Side-chain replacements in a nanobody directed at a stress-response A/B barrel domain

The chosen site on the target, a stress-response A/B barrel domain-containing protein from the Terrabacteria group, ran from a helix through a short loop into a strand. It posed a mixed chemical problem: a binder had to cover apolar side chains while accommodating nearby charges and polar backbone groups. All structures and changes in binding described here were computed, and none was measured experimentally.

Target sequence: MLRHVVMFGWKPEVPAEKVREIEDAFRALPARIPQVAAFEWGTDVSVQGFSRGFTHCFVVSFASEADRDGYQAHPDHQAFIALSRPNVAQLLTFDYFTTT

Starting nanobody sequence: QVQLQESGGGLVQPGGSLTLSCAASGYIDDVDFFGWFRQAPGKENEGVAAIDVFYGSTTYADSVKGRFTISRDNAKDTVYLRMNSLKPEDTAIYYCASVNLGGPGRGSGKYWGQGTQVTVSS

Backbone model:
């Protein structure tokens, strides 16, 4: 499996209802984009203070790099980017293959 | 594990209508979304419609908006795709899929049916 990790920290002025709109839009993508094999997400509950302003983490799983590339090119993904990007202060992505 | 079985495919003339059914069974309590997908010969798999199990909200591909309707019968664990004004380009194998979003105490996953053929030709 290929894990595509996406983390967001929002701009200070972004209201909670806009964040919920983005959450809802992201969680809807797996049912629309055939290349998505699995999807999970959550908000930061860490206690050590190393989250660096990130509040949200999404993990999108793919069977291959070709599937990830097809996901990134998908029109619904592009629409999600157009919704989300203006509200993001910090973005981290990290892609890895599972060892098992 | 979720088990999905599609039915209702067939041959139809342009402008005609079909309704596809997807019967869901097994471990369905954790399903967050159902989706319909299609794959035409030589084409990539395409998401056609999706429904949020909890909120009931729906989304559609631009190519089918106004013609196709996804719905769900809560009592029967059945998802439908009503297809109107069918065109030759709608010819494909149609697949039902279920999506479990990952979270506390919940594993993530996506499960597919075996597909049903829809053929639109004069």
């Amino acid at each position: 499996m290929l894990r595509h990790v996406v983390m967001f920290g929002w701009k200070p002025e972004v209201p909670a209802e806009k964040v919920r709109e983005i959450e809802d839009a992201f969680r809807a993508l797996p049912a629309r984009i055939p290349q998505v094999a699995a999807f999970e997400w959550g908000t930061d509950v860490s206690v050590q203070g190393f989250s660096r302003g990130f509040t949200h983490c999404f993990v999108v799983s793919f069977a291959s790099e070709a599937d990830r590339d097809g996901y990134q090119a998908h029109p619904d993904h592009q629409a999600f980017i157009a919704l989300s990007r203006p509200n993001v202060a910090q973005l981290l992505t990290f892609d890895y293959f599972t060892t098992t | 594990q979720v088990q999905l079985q599609e039915s209702g495919g067939g041959l139809v003339q342009p402008g005609g209508s079909l309704t596809l059914s997807c019967a869901a069974s097994g471990y369905i309590d954790d399903v967050d979304f159902f989706g319909w997908f299609r794959q035409a010969p030589g084409k990539e798999n395409e998401g056609v419609a999706a429904i949020d199990v909890f909120y009931g909200s729906t989304t559609y591909a631009d190519s089918v908006k106004g013609r196709f309707t996804i719905s769900r019968d809560n009592a029967k664990d059945t998802v439908y795709l009503r297809m109107n004004s069918l065109k030759p380009e709608d010819t494909a194998i149609y697949y039902c899929a279920s999506v479990n979003l990952g979270g506390p105490g919940r594993g993530s996953g996506k499960y597919w049916g075996q597909g049903t053929q829809v053929t639109v030709s004069s």

Residues were numbered sequentially along each chain, without an antibody numbering scheme. In the starting model, nanobody F33, F37, N45, A50, V99 and W112 covered the target's helix and loop, and D52 formed a salt bridge with target R27. In CDR3, L101 lay against target R27 and F39, while G102 and K110 hydrogen-bonded to the target backbone. Each design was built on and compared with the current lead, initially this sequence.

The first design, F33D/G35V/T59D/S108F, was predicted to be strongly deleterious and gave no reliable complex. In CDR1, F33 had covered target R27, A28 and A31, whereas the other replaced residues made only glancing contact. Burying a carboxylate or crowding the interface could each have been costly, but the effects could not be separated.

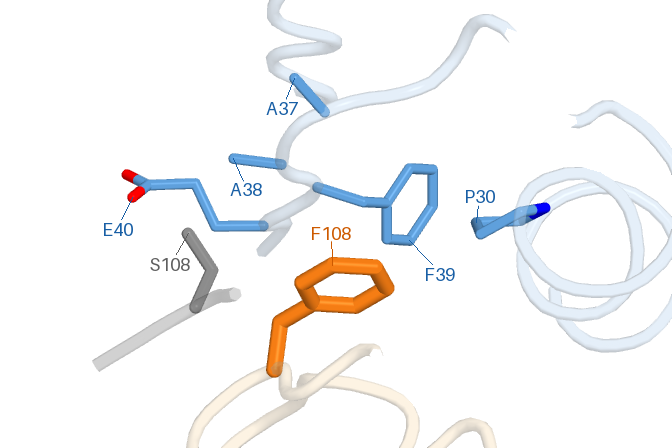
S108F beside target P30 and A37 to E40, with the old side chain in gray, the new one in orange and target residues in blue. Each close-up shows one of several predicted models, with close polar atoms joined by dashes; the text follows the consensus of the predictions, so the two can differ.

F33L/Y55D was predicted to be neutral, and the lead was unchanged. Leucine kept the contact with target A31 but no longer packed against R27 or A28. In CDR2, Y55 had only brushed target R27, and aspartate found no stable partner. A smaller apolar residue thus appeared tolerable at position 33.

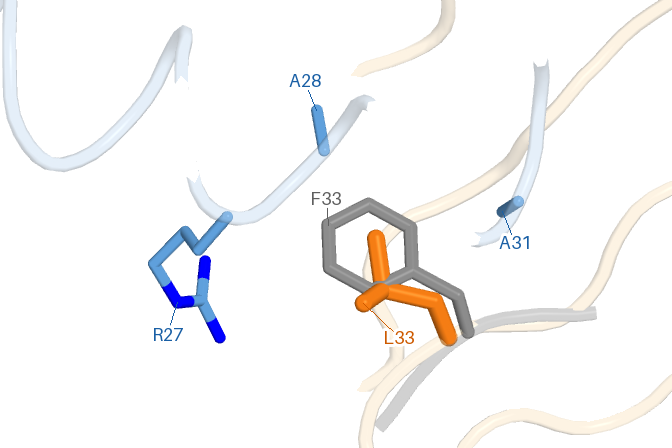
F33L with target R27, A28 and A31.

F33W/L101P was predicted to weaken binding severely. No dependable pose remained after these changes to both residues that had packed against target R27. The indole may have been too large for the helix face, or proline may have distorted CDR3 next to the G102 backbone bond.

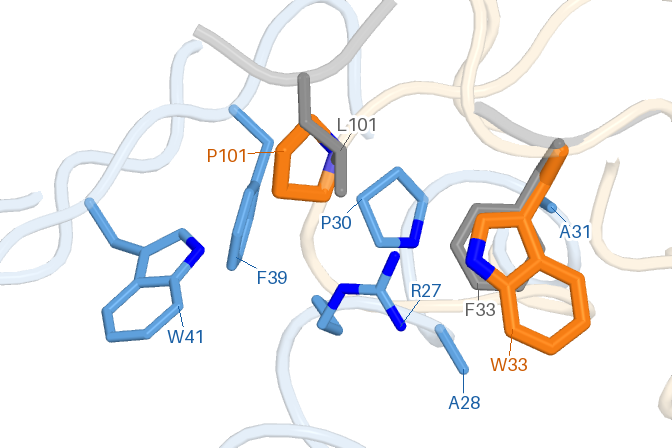
F33W/L101P laid onto the lead's pose, near target R27, A31 and F39.

G35A/D52T/L101Y/S108R was also predicted to be highly deleterious, and the nanobody could not be placed with confidence. Threonine removed the charge that had paired with target R27, while the other replacements added bulk near target A31 and F39. Any of these could have contributed.

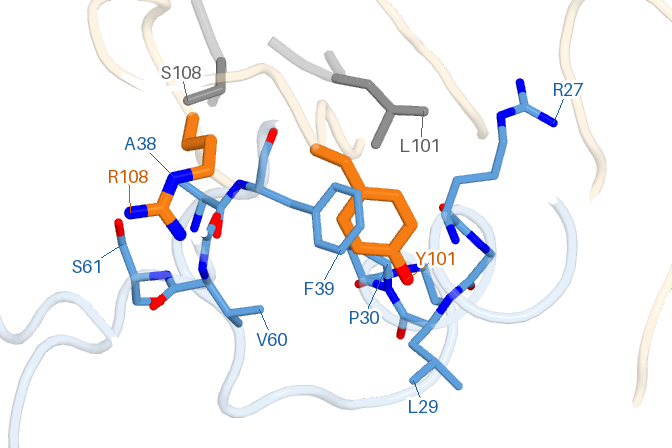
L101Y/S108R laid onto the lead's pose, near target R27, P30, A38 and F39.

For F33W/K110R, binding was predicted to weaken sharply, again without a credible pose. K110 had hydrogen-bonded to the backbone of target P30, I33 and V36, where the helix ends. Its compact ammonium group may fit there better than a flat guanidinium, although the tryptophan could equally have been responsible.

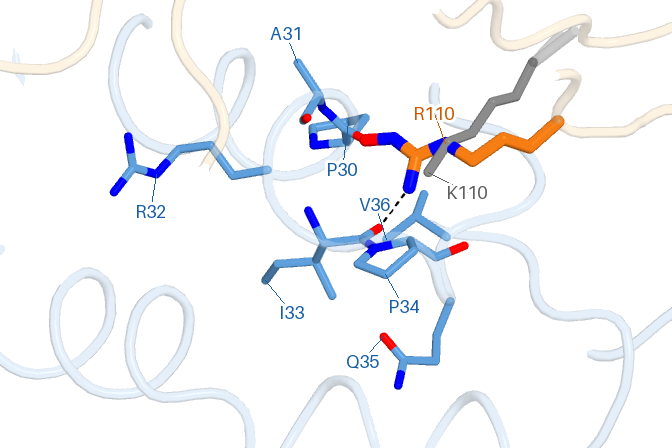
K110R beside the target segment from P30 to V36.

The single CDR3 replacement S108A was predicted to be beneficial and became the current lead. Serine had grazed target A38, F39 and E40, and alanine grazed only A38 and F39. The G102 backbone now bonded to target W41 as well as F39. Removing the hydroxyl may have let the loop settle against the strand, though such light contacts did not establish a cause.

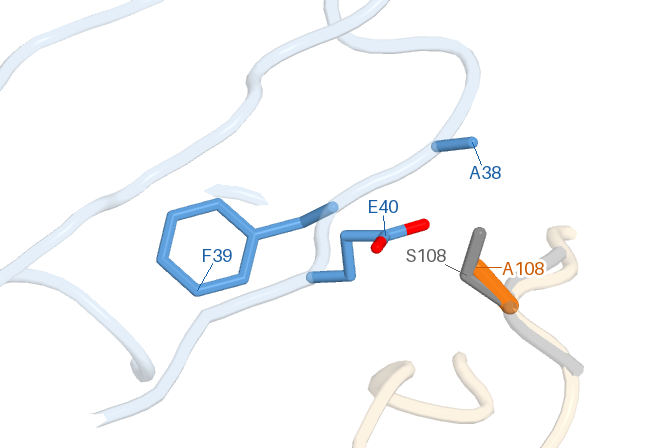
S108A with target A38, F39 and E40.

A108M was predicted to be strongly deleterious. The light contact with target A38 and F39 gave way to an unreliable pose. Because methionine is also apolar and was the only change, size was the likely problem, consistent with the earlier designs carrying phenylalanine or arginine here.

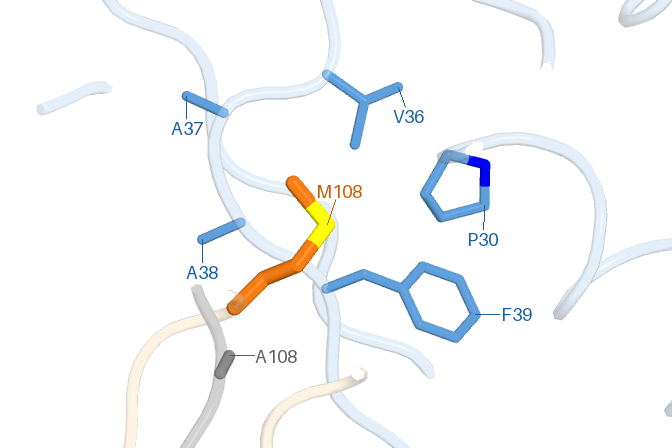
A108M with target P30 and V36 to F39.

F34Y/L101I/G102R/K110N was predicted to weaken binding greatly and yielded no trustworthy complex. The first two replacements were conservative, whereas the others altered the residues that bonded to the target backbone. Arginine lacks the conformational freedom of glycine, and asparagine is shorter than lysine and uncharged, making these the more plausible causes.

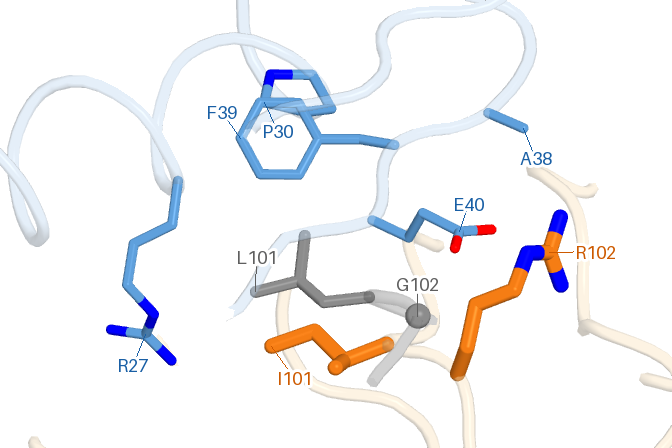
L101I/G102R laid onto the lead's pose, near target R27, F39 and E40.

F33L/L101I/G102K/G103T was predicted to be deleterious, though less drastically. L33 packed against target A28 and A31 but not R27, and I101 preserved the contacts of leucine. K102 lost the backbone hydrogen bonds to target F39 and W41, while T103 remained marginal. Nanobody D32 gained a salt bridge to target R27, and K110 a backbone bond to target A37, but these did not compensate. The result suggested that pairing with the strand depended on glycine in this loop.

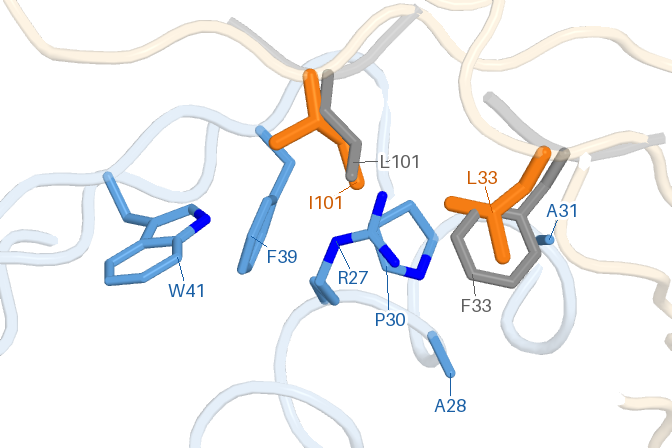
F33L/L101I with target R27, A28, A31 and F39.

F33D/G102S was predicted to be highly deleterious, leaving no well-defined binding mode. Aspartate put a charge where the ring had covered target A28 and A31, and serine added a side chain where glycine had paired with the strand. Both fitted earlier patterns, but neither was tested alone.

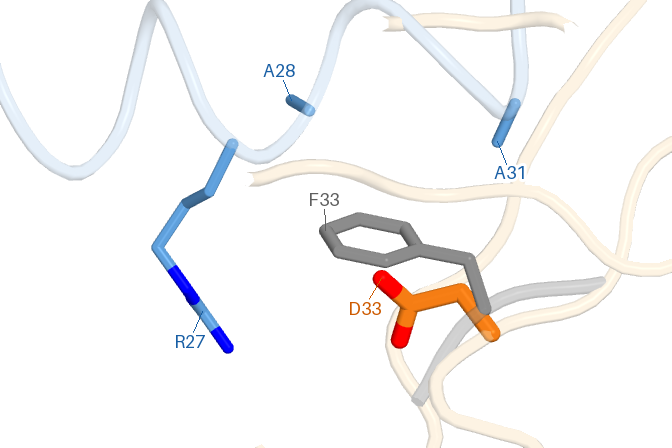
F33D laid onto the lead's pose, with target R27, A28 and A31.

F33Y/F34Y/N100I/L101V was predicted to strengthen binding and was carried forward as the current lead. Y33 retained the packing against target R27, A28 and A31, and V101 that against R27 and F39. Y34 and I100 stayed peripheral, near target A31 and F39 respectively. The salt bridge to target R27 passed from nanobody D52 to D32. That rearrangement may have helped, but no single replacement could be credited.

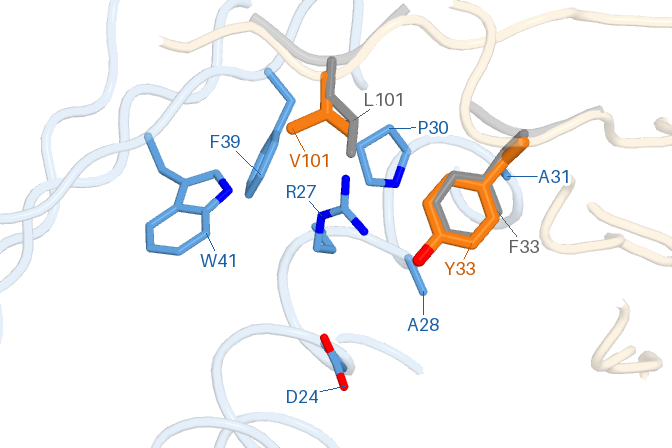
F33Y/L101V with target R27, A28, A31 and F39.

D32R in CDR1 was predicted to weaken binding severely, and no reliable pose was found. The replacement exchanged the acidic partner of target R27 for a residue of like charge. As the sole change, it supported the inference that this salt bridge mattered in the current lead.

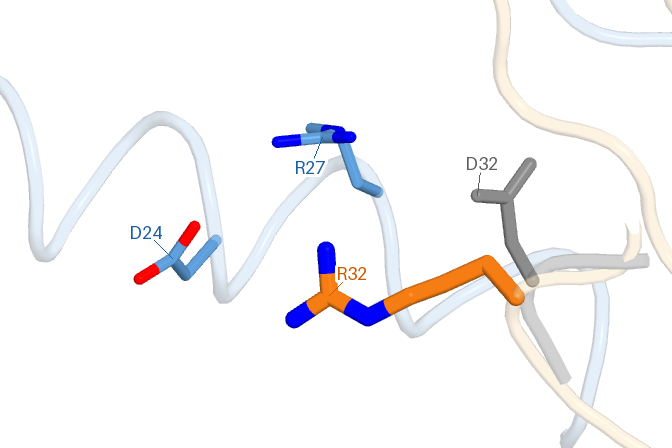
Nanobody D32R with target D24 and R27.

Y34Q/A50L was predicted to be strongly deleterious. Q34 lost the slight contact with target A31, and L50 packed against A31 but no longer against target R32. Nanobody Y33 also lost its packing on target R27, and F37 on A31. Leucine may have wedged the surfaces apart, or removal of the aromatic ring may have unsettled CDR1.

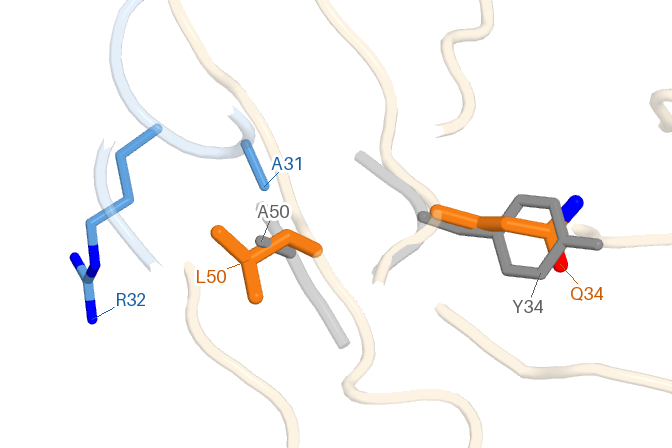
Y34Q/A50L with target A31 and R32.

With T59D/G109F, binding was predicted to weaken greatly, and the pose became uncertain. T59 had only brushed target R32, and G109 had no stable target contact, so the existing contacts did not explain the loss. An acid near target D76 or a bulky residue replacing a CDR3 glycine might have been unfavorable.

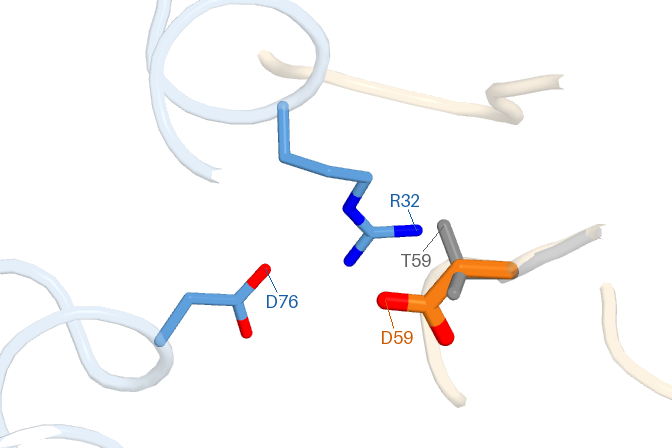
T59D laid onto the lead's pose, with target R32 and D76.

Y55R/P104R was predicted to be beneficial and became the current lead. Neither original residue had a stable target contact in the preceding lead. R55 formed a salt bridge with target D24, while R104 remained unengaged. Nanobody R55 and R106 both lay near the like charge of target R27, so the new ion pair may have outweighed some repulsion. An indirect contribution from P104R could not be excluded.

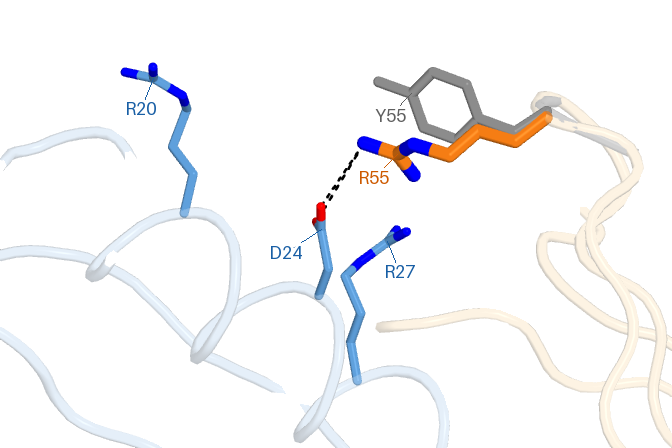
Y55R with target R20, D24 and R27.

T59W was predicted to be neutral and was not retained. Tryptophan turned a glancing contact with target R32 into real packing, but that arginine lost its packing with nanobody A50 and its backbone hydrogen bond with G47. The gain and the losses apparently cancelled.

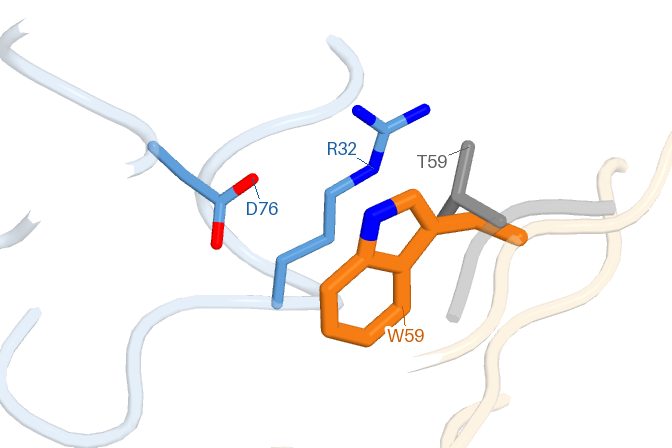
T59W with target R32 and D76.

The best design overall therefore carried F33Y/F34Y/Y55R/N100I/L101V/P104R/S108A. It was predicted to bind far more strongly than the starting nanobody, with a confidently modelled interface in which Y33 also hydrogen-bonded to target R27.

Final nanobody sequence: QVQLQESGGGLVQPGGSLTLSCAASGYIDDVDYYGWFRQAPGKENEGVAAIDVFRGSTTYADSVKGRFTISRDNAKDTVYLRMNSLKPEDTAIYYCASVIVGGRGRGAGKYWGQGTQVTVSS

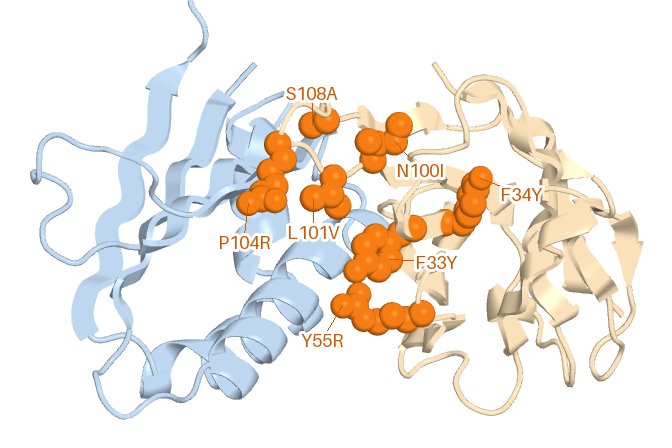
The final complex, with the target in pale blue, the nanobody in pale orange and side chains that differ from the start as orange spheres.

Overall, the predictions favored close apolar coverage of target P30, A31 and P34, with charges paired along the helix. On the nanobody, this meant a tyrosine-sized ring at 33 and a compact aliphatic residue at 101, supported by F37, N45, A50, V99 and W112. An acid at 32 suited target R27, and arginine at 55 suited target D24. G102 and K110 supplied hydrogen bonds to the target backbone, and position 108 was best kept as small as alanine. The clearest changes to avoid were a positive charge at 32 and bulk at 108. Evidence from combined replacements also argued against aspartate or tryptophan at 33, proline or tyrosine at 101, enlarging A50, and replacing G102 or K110.